Mutating a minibinder against a nucleoid-associated protein

Our target was the nucleoid-associated protein from Candidatus Shapirobacteria.

Target sequence: MIDFSKFRRAPEQIGQKAKMAGQMFKIQKELAGVTTEYEEKGIKVVIKGGGLINAPKIKELEFEGEVEDKDIVEIINKALKESHQKSLKKLKEVSGDLQGMAGV

Starting binder: SIDELDRELDRAIKRFQKALRRLLRALNNPGASEEEIIEILKELRKVFREIIKVLFKLEVAIEEEEEESS

The predicted pose of the binder on its target:
């Protein structure tokens, strides 16, 4: 990860652009902090959202009792859909910060 | 050179800002599909990574210029 503080002594215009990139990274961290727990039919899935720059990642997959293969696939897909929806909700929550970066 | 990298950074930031405006419009449009938003996010990921690459090159170039001035 780039240390944005090292741009303090750069030409002023480059420093301002690096500061904007630092703000984008901060928002990325907030979005990547979105975590989804989904549990159904004895299958528990925990997904960490990827924010703007990474794909979502399954962090935990736990089974309680006997489970069928078709249910595992079904529940993982439902968990991924819920993770995506939570990430979109978080994006709307930070939309003011995004507007500032977009030059609006 | 630092000047060339700065111009690359400008172009990448403008692309990123354009993609952000597309995202904001889609988020505020009830008719926008999840697939459309996913495509915009993919573009944002690509351009954001490009910005980080250029900033890393700038960090190195600025450090090298300081060493030559010593």
């Amino acid at each position: 990860m780039i240390d944005f503080s090292k741009f303090r002594r750069a030409p002023e215009q480059i420093g301002q652009k690096a500061k904007m990139a630092g703000q984008m990274f901060k928002i990325q961290k907030e979005l990547a902090g979105v975590t989804t727990e989904y549990e159904e039919k004895g299958i528990k899935v925990v997904i960490k959202g990827g924010g703007l720059i990474n794909a979502p990642k399954i962090k935990e997959l736990e089974f309680e009792g006997e489970v069928e293969d078709k249910d595992i696939v079904e529940i993982i897909n439902k968990a991924l859909k819920e993770s995506h929806q939570k990430s979109l909700k978080k994006l709307k929550e930070v939309s003011g910060d995004l507007q500032g970066m977009a030059g609006v | 050179s630092i000047d060339e990298l700065d111009r690359e950074l400008d172009r990448a930031i403008k692309r990123f800002q354009k993609a952000l405006r597309r995202l904001l419009r889609a988020l505020n449009n009830p008719g926008a599909s999840e697939e459309e938003i996913i495509e915009i996010l993919k573009e944002l990921r690509k351009v954001f990574r490009e910005i980080i690459k250029v900033l890393f090159k700038l960090e190195v170039a600025i450090e090298e210029e300081e060493e030559e001035s010593s």

Every structure and outcome here came from a model's prediction, not from an experiment.

1. The Arg21→Lys mutation was predicted to spare affinity for the target. In the binder's first helix, Arg21 had hydrogen-bonded to the backbone of target Ala102 and leaned on Val104. Lysine kept only a contact with Ala102, so that hydrogen bond seemed dispensable. The starting design remained the incumbent, our best so far.

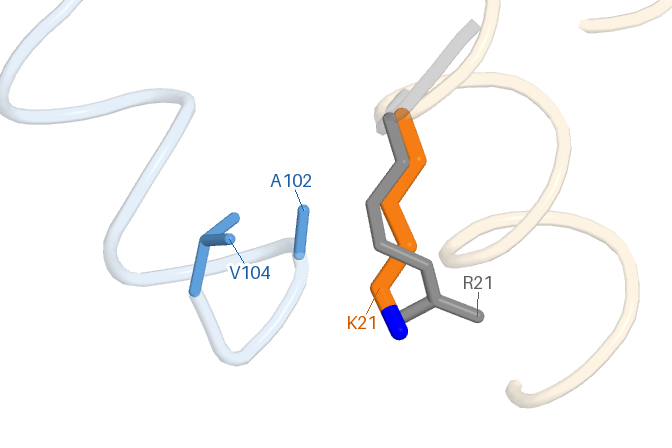
Arg21→Lys beside target Ala102 and Val104, with the old side chain gray, the new one orange and target residues blue. The close-ups each come from a single predicted structure, whose polar contacts are dashed; some don't hold up in repeat predictions, and the text doesn't count them.

2. For Arg21→Ile, the model expected binding to hold. Isoleucine gave up the charge and the hydrogen bond and only grazed target Ala102, while binder Arg45 picked up target Asn54. Position 21 apparently contributed little, and the incumbent stayed.

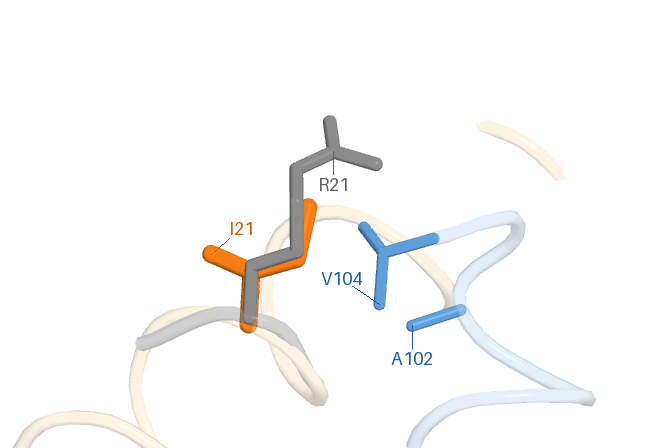
Arg21→Ile beside target Ala102 and Val104.

3. We next evaluated Gln17→Glu/Ile52→Val/Glu59→Arg. This binder was predicted to bind far more weakly than the incumbent and was dropped. The model could not place it reliably, so we had only the old contacts to consider. Binder Gln17 had hydrogen-bonded to the backbone of target Met101, binder Ile52 had rested on target Ile2 and Phe25, and binder Glu59 had paired with target Lys6. Arginine might have repelled that lysine, but no single mutation could be blamed.

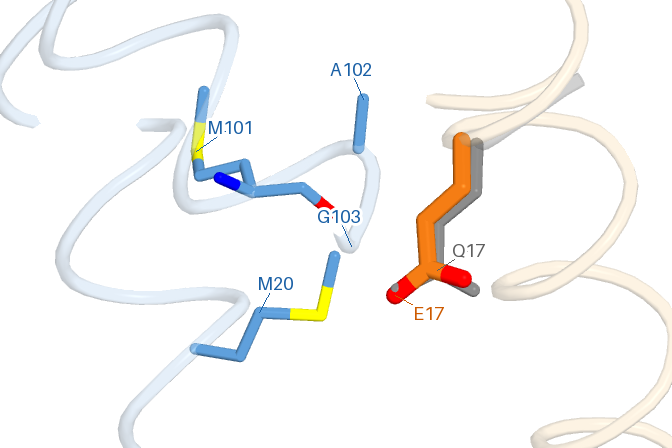
Gln17→Glu, laid onto the earlier design's pose, with target Met20, Met101, Ala102 and Gly103.

4. With Ile52→Val alone, predicted binding was on par with that of the incumbent, which we kept. The shorter side chain, in the binder's second helix, held on to target Phe25 but no longer reached Ile2. Elsewhere, binder Leu20 met target Leu98, and binder Glu63 paired with target Lys6. Valine by itself therefore did not explain the previous result.

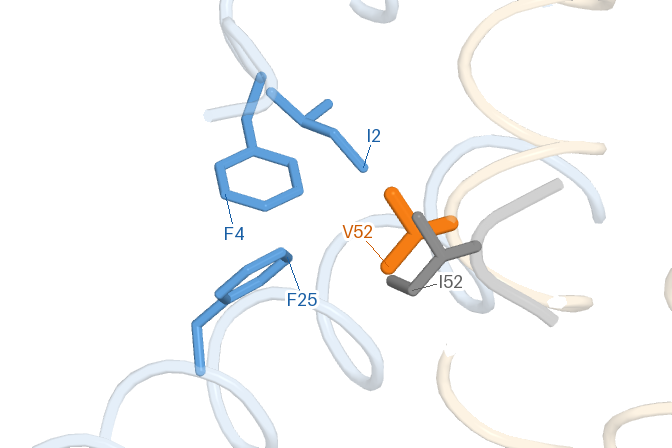
Ile52→Val with target Ile2, Phe4 and Phe25.

5. The Leu41→Gly/Arg45→Lys/Arg49→Pro mutations left modelled affinity about where it was, and the incumbent stood. Binder Leu41 and Arg49 had only brushed the target, around its Leu52 and Ile53, so little contact was at stake, and Lys45 lay against Ile53 as arginine had. Glycine and proline usually destabilize a helix, though, and this tie said little about folding.

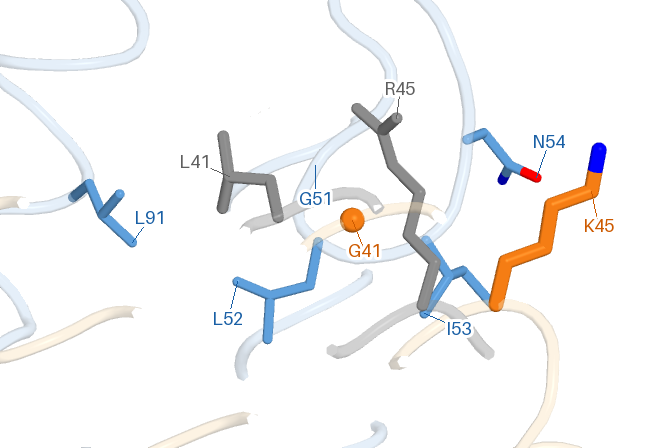
Arg45→Lys and Leu41→Gly near target Gly51, Leu52, Ile53, Asn54 and Leu91.

6. For Ile2→Met/Asp6→Met/Phe56→Gln, the model expected binding to fall, and we set the variant aside. It had no dependable pose. Binder Ile2 had hardly reached the target, but Asp6 had formed a salt bridge with target Lys17, and Phe56 had covered target Ile2. Methionine could not replace that charge, a possible cause that was never tested alone.

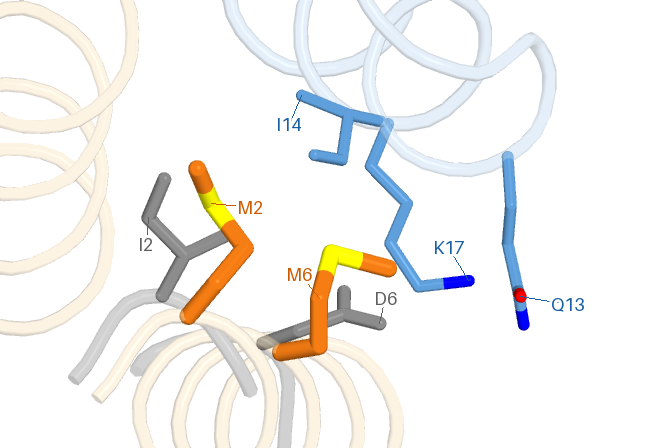
Asp6→Met and Ile2→Met near target Gln13, Ile14 and Lys17.

7. Then came Gln17→Met. This binder was predicted to bind far more strongly, and it became the incumbent. Glutamine had offered a hydrogen bond to the backbone of target Met101, whereas methionine settled against target Met20, Leu98 and Ala102. Binder Ile13 and Phe16 also gained contacts with target Met24 and Leu52, respectively, while binder Leu20 and Arg21 lost some near the target's C-terminus. This greasy patch seemingly valued a buried hydrophobic side chain above a polar link.

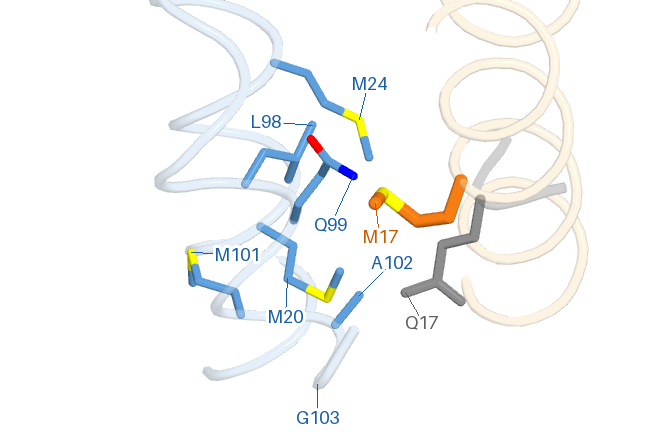
Gln17→Met with target Met20, Met24, Leu98, Gln99 and Met101 to Gly103.

8. For the Leu41→Arg/Phe48→Leu/Glu63→Asp variant, computed binding was stronger than the incumbent's, and all three mutations were carried forward. Binder Leu41 had been touching target Leu88. Arginine instead lay along the target's loop at Leu52 and Ile53 and hydrogen-bonded to the backbone of Gly50 and Gly51. Binder Leu48 kept only target Phe25 from phenylalanine's broad footprint, and Asp63 lost the salt bridge to target Lys6. Arginine, well suited to exposed backbone carbonyls, was the likeliest contributor, although it was not isolated.

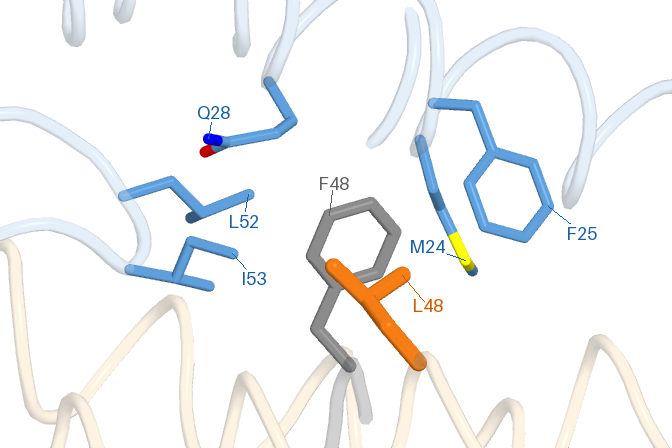
Phe48→Leu with target Met24, Phe25, Gln28, Leu52 and Ile53.

9. The Leu23→Tyr/Arg41→Met/Leu48→Val mutations severely compromised predicted affinity and were discarded. Methionine could not make arginine's hydrogen bonds and scarcely reached the target's loop. Binder Tyr23 traded target Leu52 for Leu88, Val48 traded target Phe25 for Ile53, and binder Leu27 let go of target His84. A weakened hold on the loop was one plausible explanation.

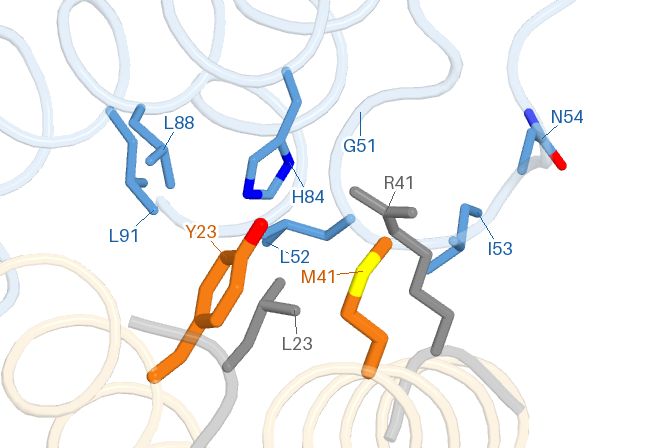
Arg41→Met and Leu23→Tyr with target Gly51 to Asn54, His84, Leu88 and Leu91.

10. For Leu24→Ile/Asn28→Ser/Arg41→Asn, the model expected binding to fall steeply, so the incumbent remained. Asparagine was polar but presumably too short, and the hydrogen bonds to target Gly50 and Gly51 disappeared. Binder Ser28 also lost the hydrogen bond to target Lys92, and binder Ile24 kept target Leu91 but not Lys92. The losses could not be separated.

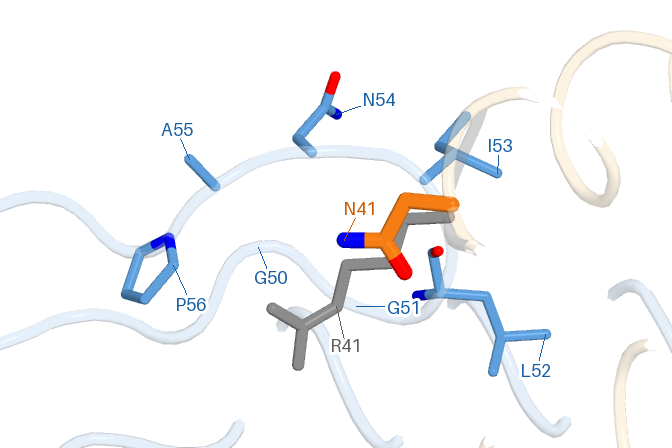
Arg41→Asn beside the target loop from Gly50 to Pro56.

11. We evaluated Leu24→Ile/Arg41→Phe/Ile52→Ala. This binder was modelled as binding far more weakly than the incumbent and went no further. Phe41 found hydrophobic partners in target Leu31, Leu52, Ile53 and Leu91, but could not hydrogen-bond to the loop. Binder Ala52 lost target Ile2, and binder Ile24 moved over to target Leu98 and Gln99. Every replacement of Arg41 had now accompanied a large drop, suggesting that its reach and hydrogen bonds mattered, though other mutations always came along.

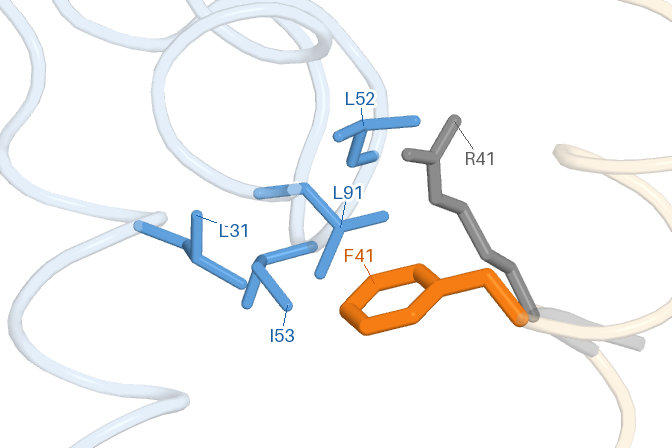
Arg41→Phe, with the old binder laid onto the new pose, near target Leu31, Leu52, Ile53 and Leu91.

12. With Met17→Phe/Leu24→Ile/Ile52→Tyr, predicted binding was stronger than the incumbent's, and this variant took its place. Binder Met17 had by then been resting on target Leu98 and Gln99; phenylalanine kept both and added Met20 and Met24. Binder Tyr52 preserved the packing on target Ile2 and Phe25 and added hydrogen bonds to the backbone of Met1 and Ile2. Either ring could have helped by covering more hydrophobic surface. Binder Ile24 retained leucine's partners, target Leu91 and Lys92, and looked tolerable here.

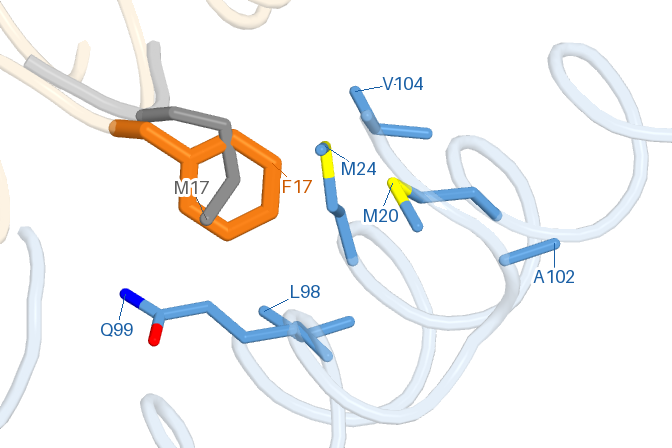
Met17→Phe with target Met20, Met24, Leu98, Gln99, Ala102 and Val104.

13. The Asn28→Asp mutation was predicted to spare affinity, and we did not adopt it. Aspartate stayed against target Leu88 and added a salt bridge to Lys92. Such pairs at the edge of an interface compete with water, which may be why this one brought no clear gain.

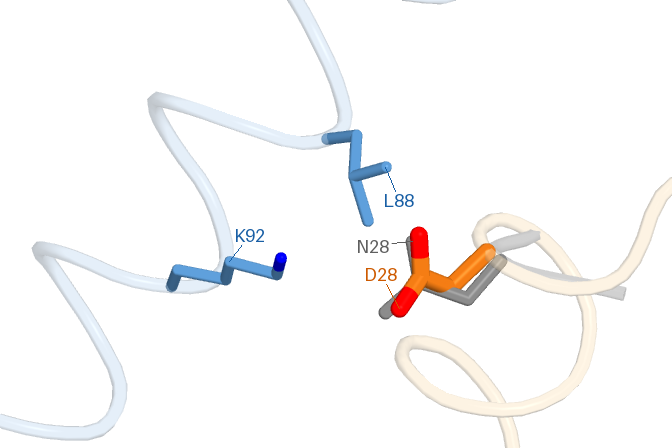
Asn28→Asp with target Leu88 and Lys92.

14. For Phe16→Tyr/Leu27→Gln/Leu48→Trp, the model expected binding to fall sharply, and the incumbent stayed. Binder Tyr16 kept target Met24 but lost Leu52 and Leu98, and Gln27 lacked the backbone hydrogen bond to target His84. Trp48 added target Met24 to Phe25 and Gln28, yet binder Leu20, Leu23 and Ile24 all lost contacts. Extra bulk or polarity may have pried the first helix loose.

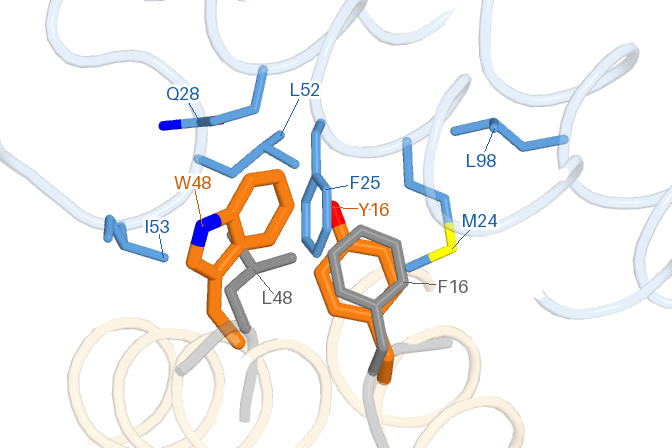
Leu48→Trp and Phe16→Tyr with target Met24, Phe25, Gln28, Leu52, Ile53 and Leu98.

15. Next was Ile13→Val/Leu55→Ala/Phe56→Tyr. This binder was predicted to bind far more weakly than the incumbent and was not kept. Binder Leu55 had filled a pocket of target Ile2, Phe4, Phe7, Ala18 and Phe25, where alanine reached only Ala18. Val13 and Tyr56 lost their hold on target Lys17 and Ile2, respectively. The pose shifted, with binder Asp6 and Asp10 pairing with target Arg9, and binder Phe17 leaving target Met20 and Met24. The emptied pocket was the leading suspect, though not the only one.

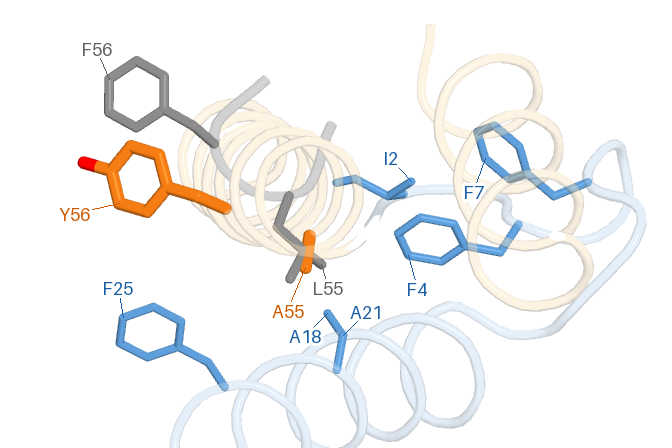
Leu55→Ala and Phe56→Tyr with target Ile2, Phe4, Phe7, Ala18, Ala21 and Phe25.

16. For the Lys14→Arg/Phe56→Lys/Val60→Ile variant, computed binding was on par with that of the incumbent, which remained. Binder positions 14 and 60 had no lasting contact with the target before or after. Lys56 still lay against target Ile2, presumably through its hydrocarbon stem, so a ring there appeared unnecessary.

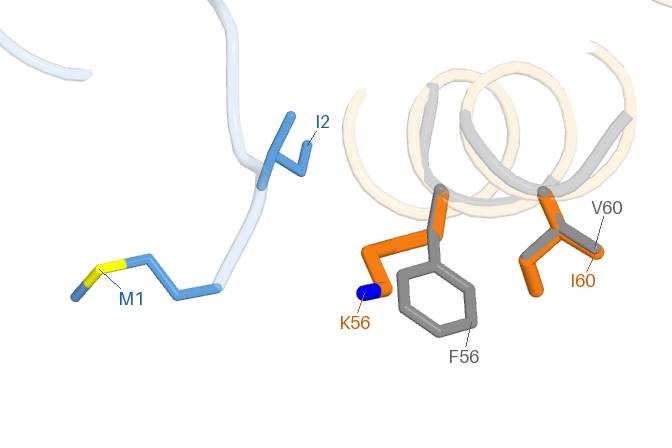
Phe56→Lys and Val60→Ile with target Met1 and Ile2.

17. The Asn28→Asp/Arg45→Lys/Ile62→Phe mutations left predicted affinity essentially unchanged and were not taken up. Asp28 again paired with target Lys92, and Lys45 kept target Ile53. Phe62 spread from target Phe7 onto Ala10, Pro11 and Ile14, but binder Leu58 lost target Ile14 and binder Phe56 lost target Ile2. The gains and losses may simply have cancelled.

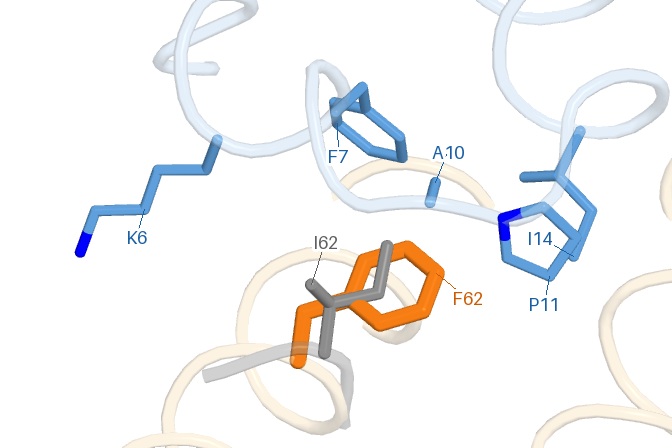
Ile62→Phe with target Lys6, Phe7, Ala10, Pro11 and Ile14.

The best design overall was thus variant 12, which differed from the start by Gln17→Phe/Leu24→Ile/Leu41→Arg/Phe48→Leu/Ile52→Tyr/Glu63→Asp. It had a confidently modelled interface and was predicted to bind far more strongly than the starting binder.

Final binder: SIDELDRELDRAIKRFFKALRRLIRALNNPGASEEEIIEIRKELRKVLREIYKVLFKLEVAIDEEEEESS

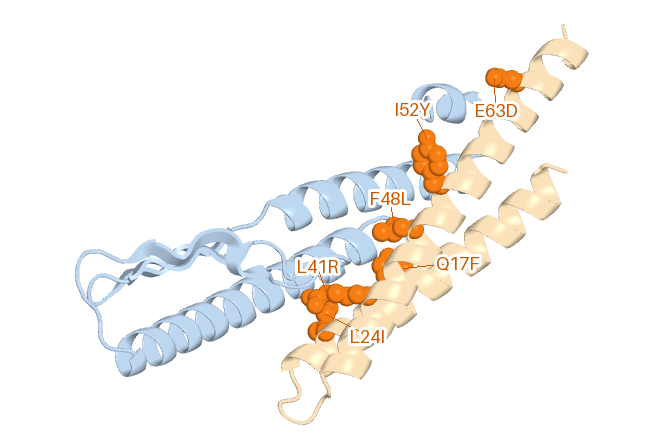
The final complex, with the target pale blue, the binder pale orange and the side chains that differ from the start as orange spheres.

So what did this target want? Above all, the predictions favored a large hydrophobic side chain at binder position 17, against target Met20, Met24 and Leu98. That was the only gain traced to a single mutation. With less certainty, they favored arginine at binder position 41 to reach the backbone of target Gly50 and Gly51, and tyrosine at binder position 52 to cover target Ile2 and Phe25 while hydrogen-bonding to the N-terminal backbone. The favored design also kept binder Leu55 in its hydrophobic pocket, Phe16 against target Met24, Leu52 and Leu98, and Leu48 on target Phe25. Around that core, binder Asp6 and Asp10 paired with target Lys17, and binder Glu59 with target Lys6.

The predictions argued against replacing binder Arg41, shrinking Leu55, adding bulk or polarity at positions 16, 27 and 48, and removing the acids at 6 or 59, although each warning came from combined mutations. Binder positions 14, 21, 45 and 60 tolerated the changes tried, and neither a salt bridge from position 28 nor a ring at 62 brought a clear predicted gain. What the model seemed to favor was well-fitted hydrophobic packing, flanked by side chains long enough to hydrogen-bond to the target's exposed backbone.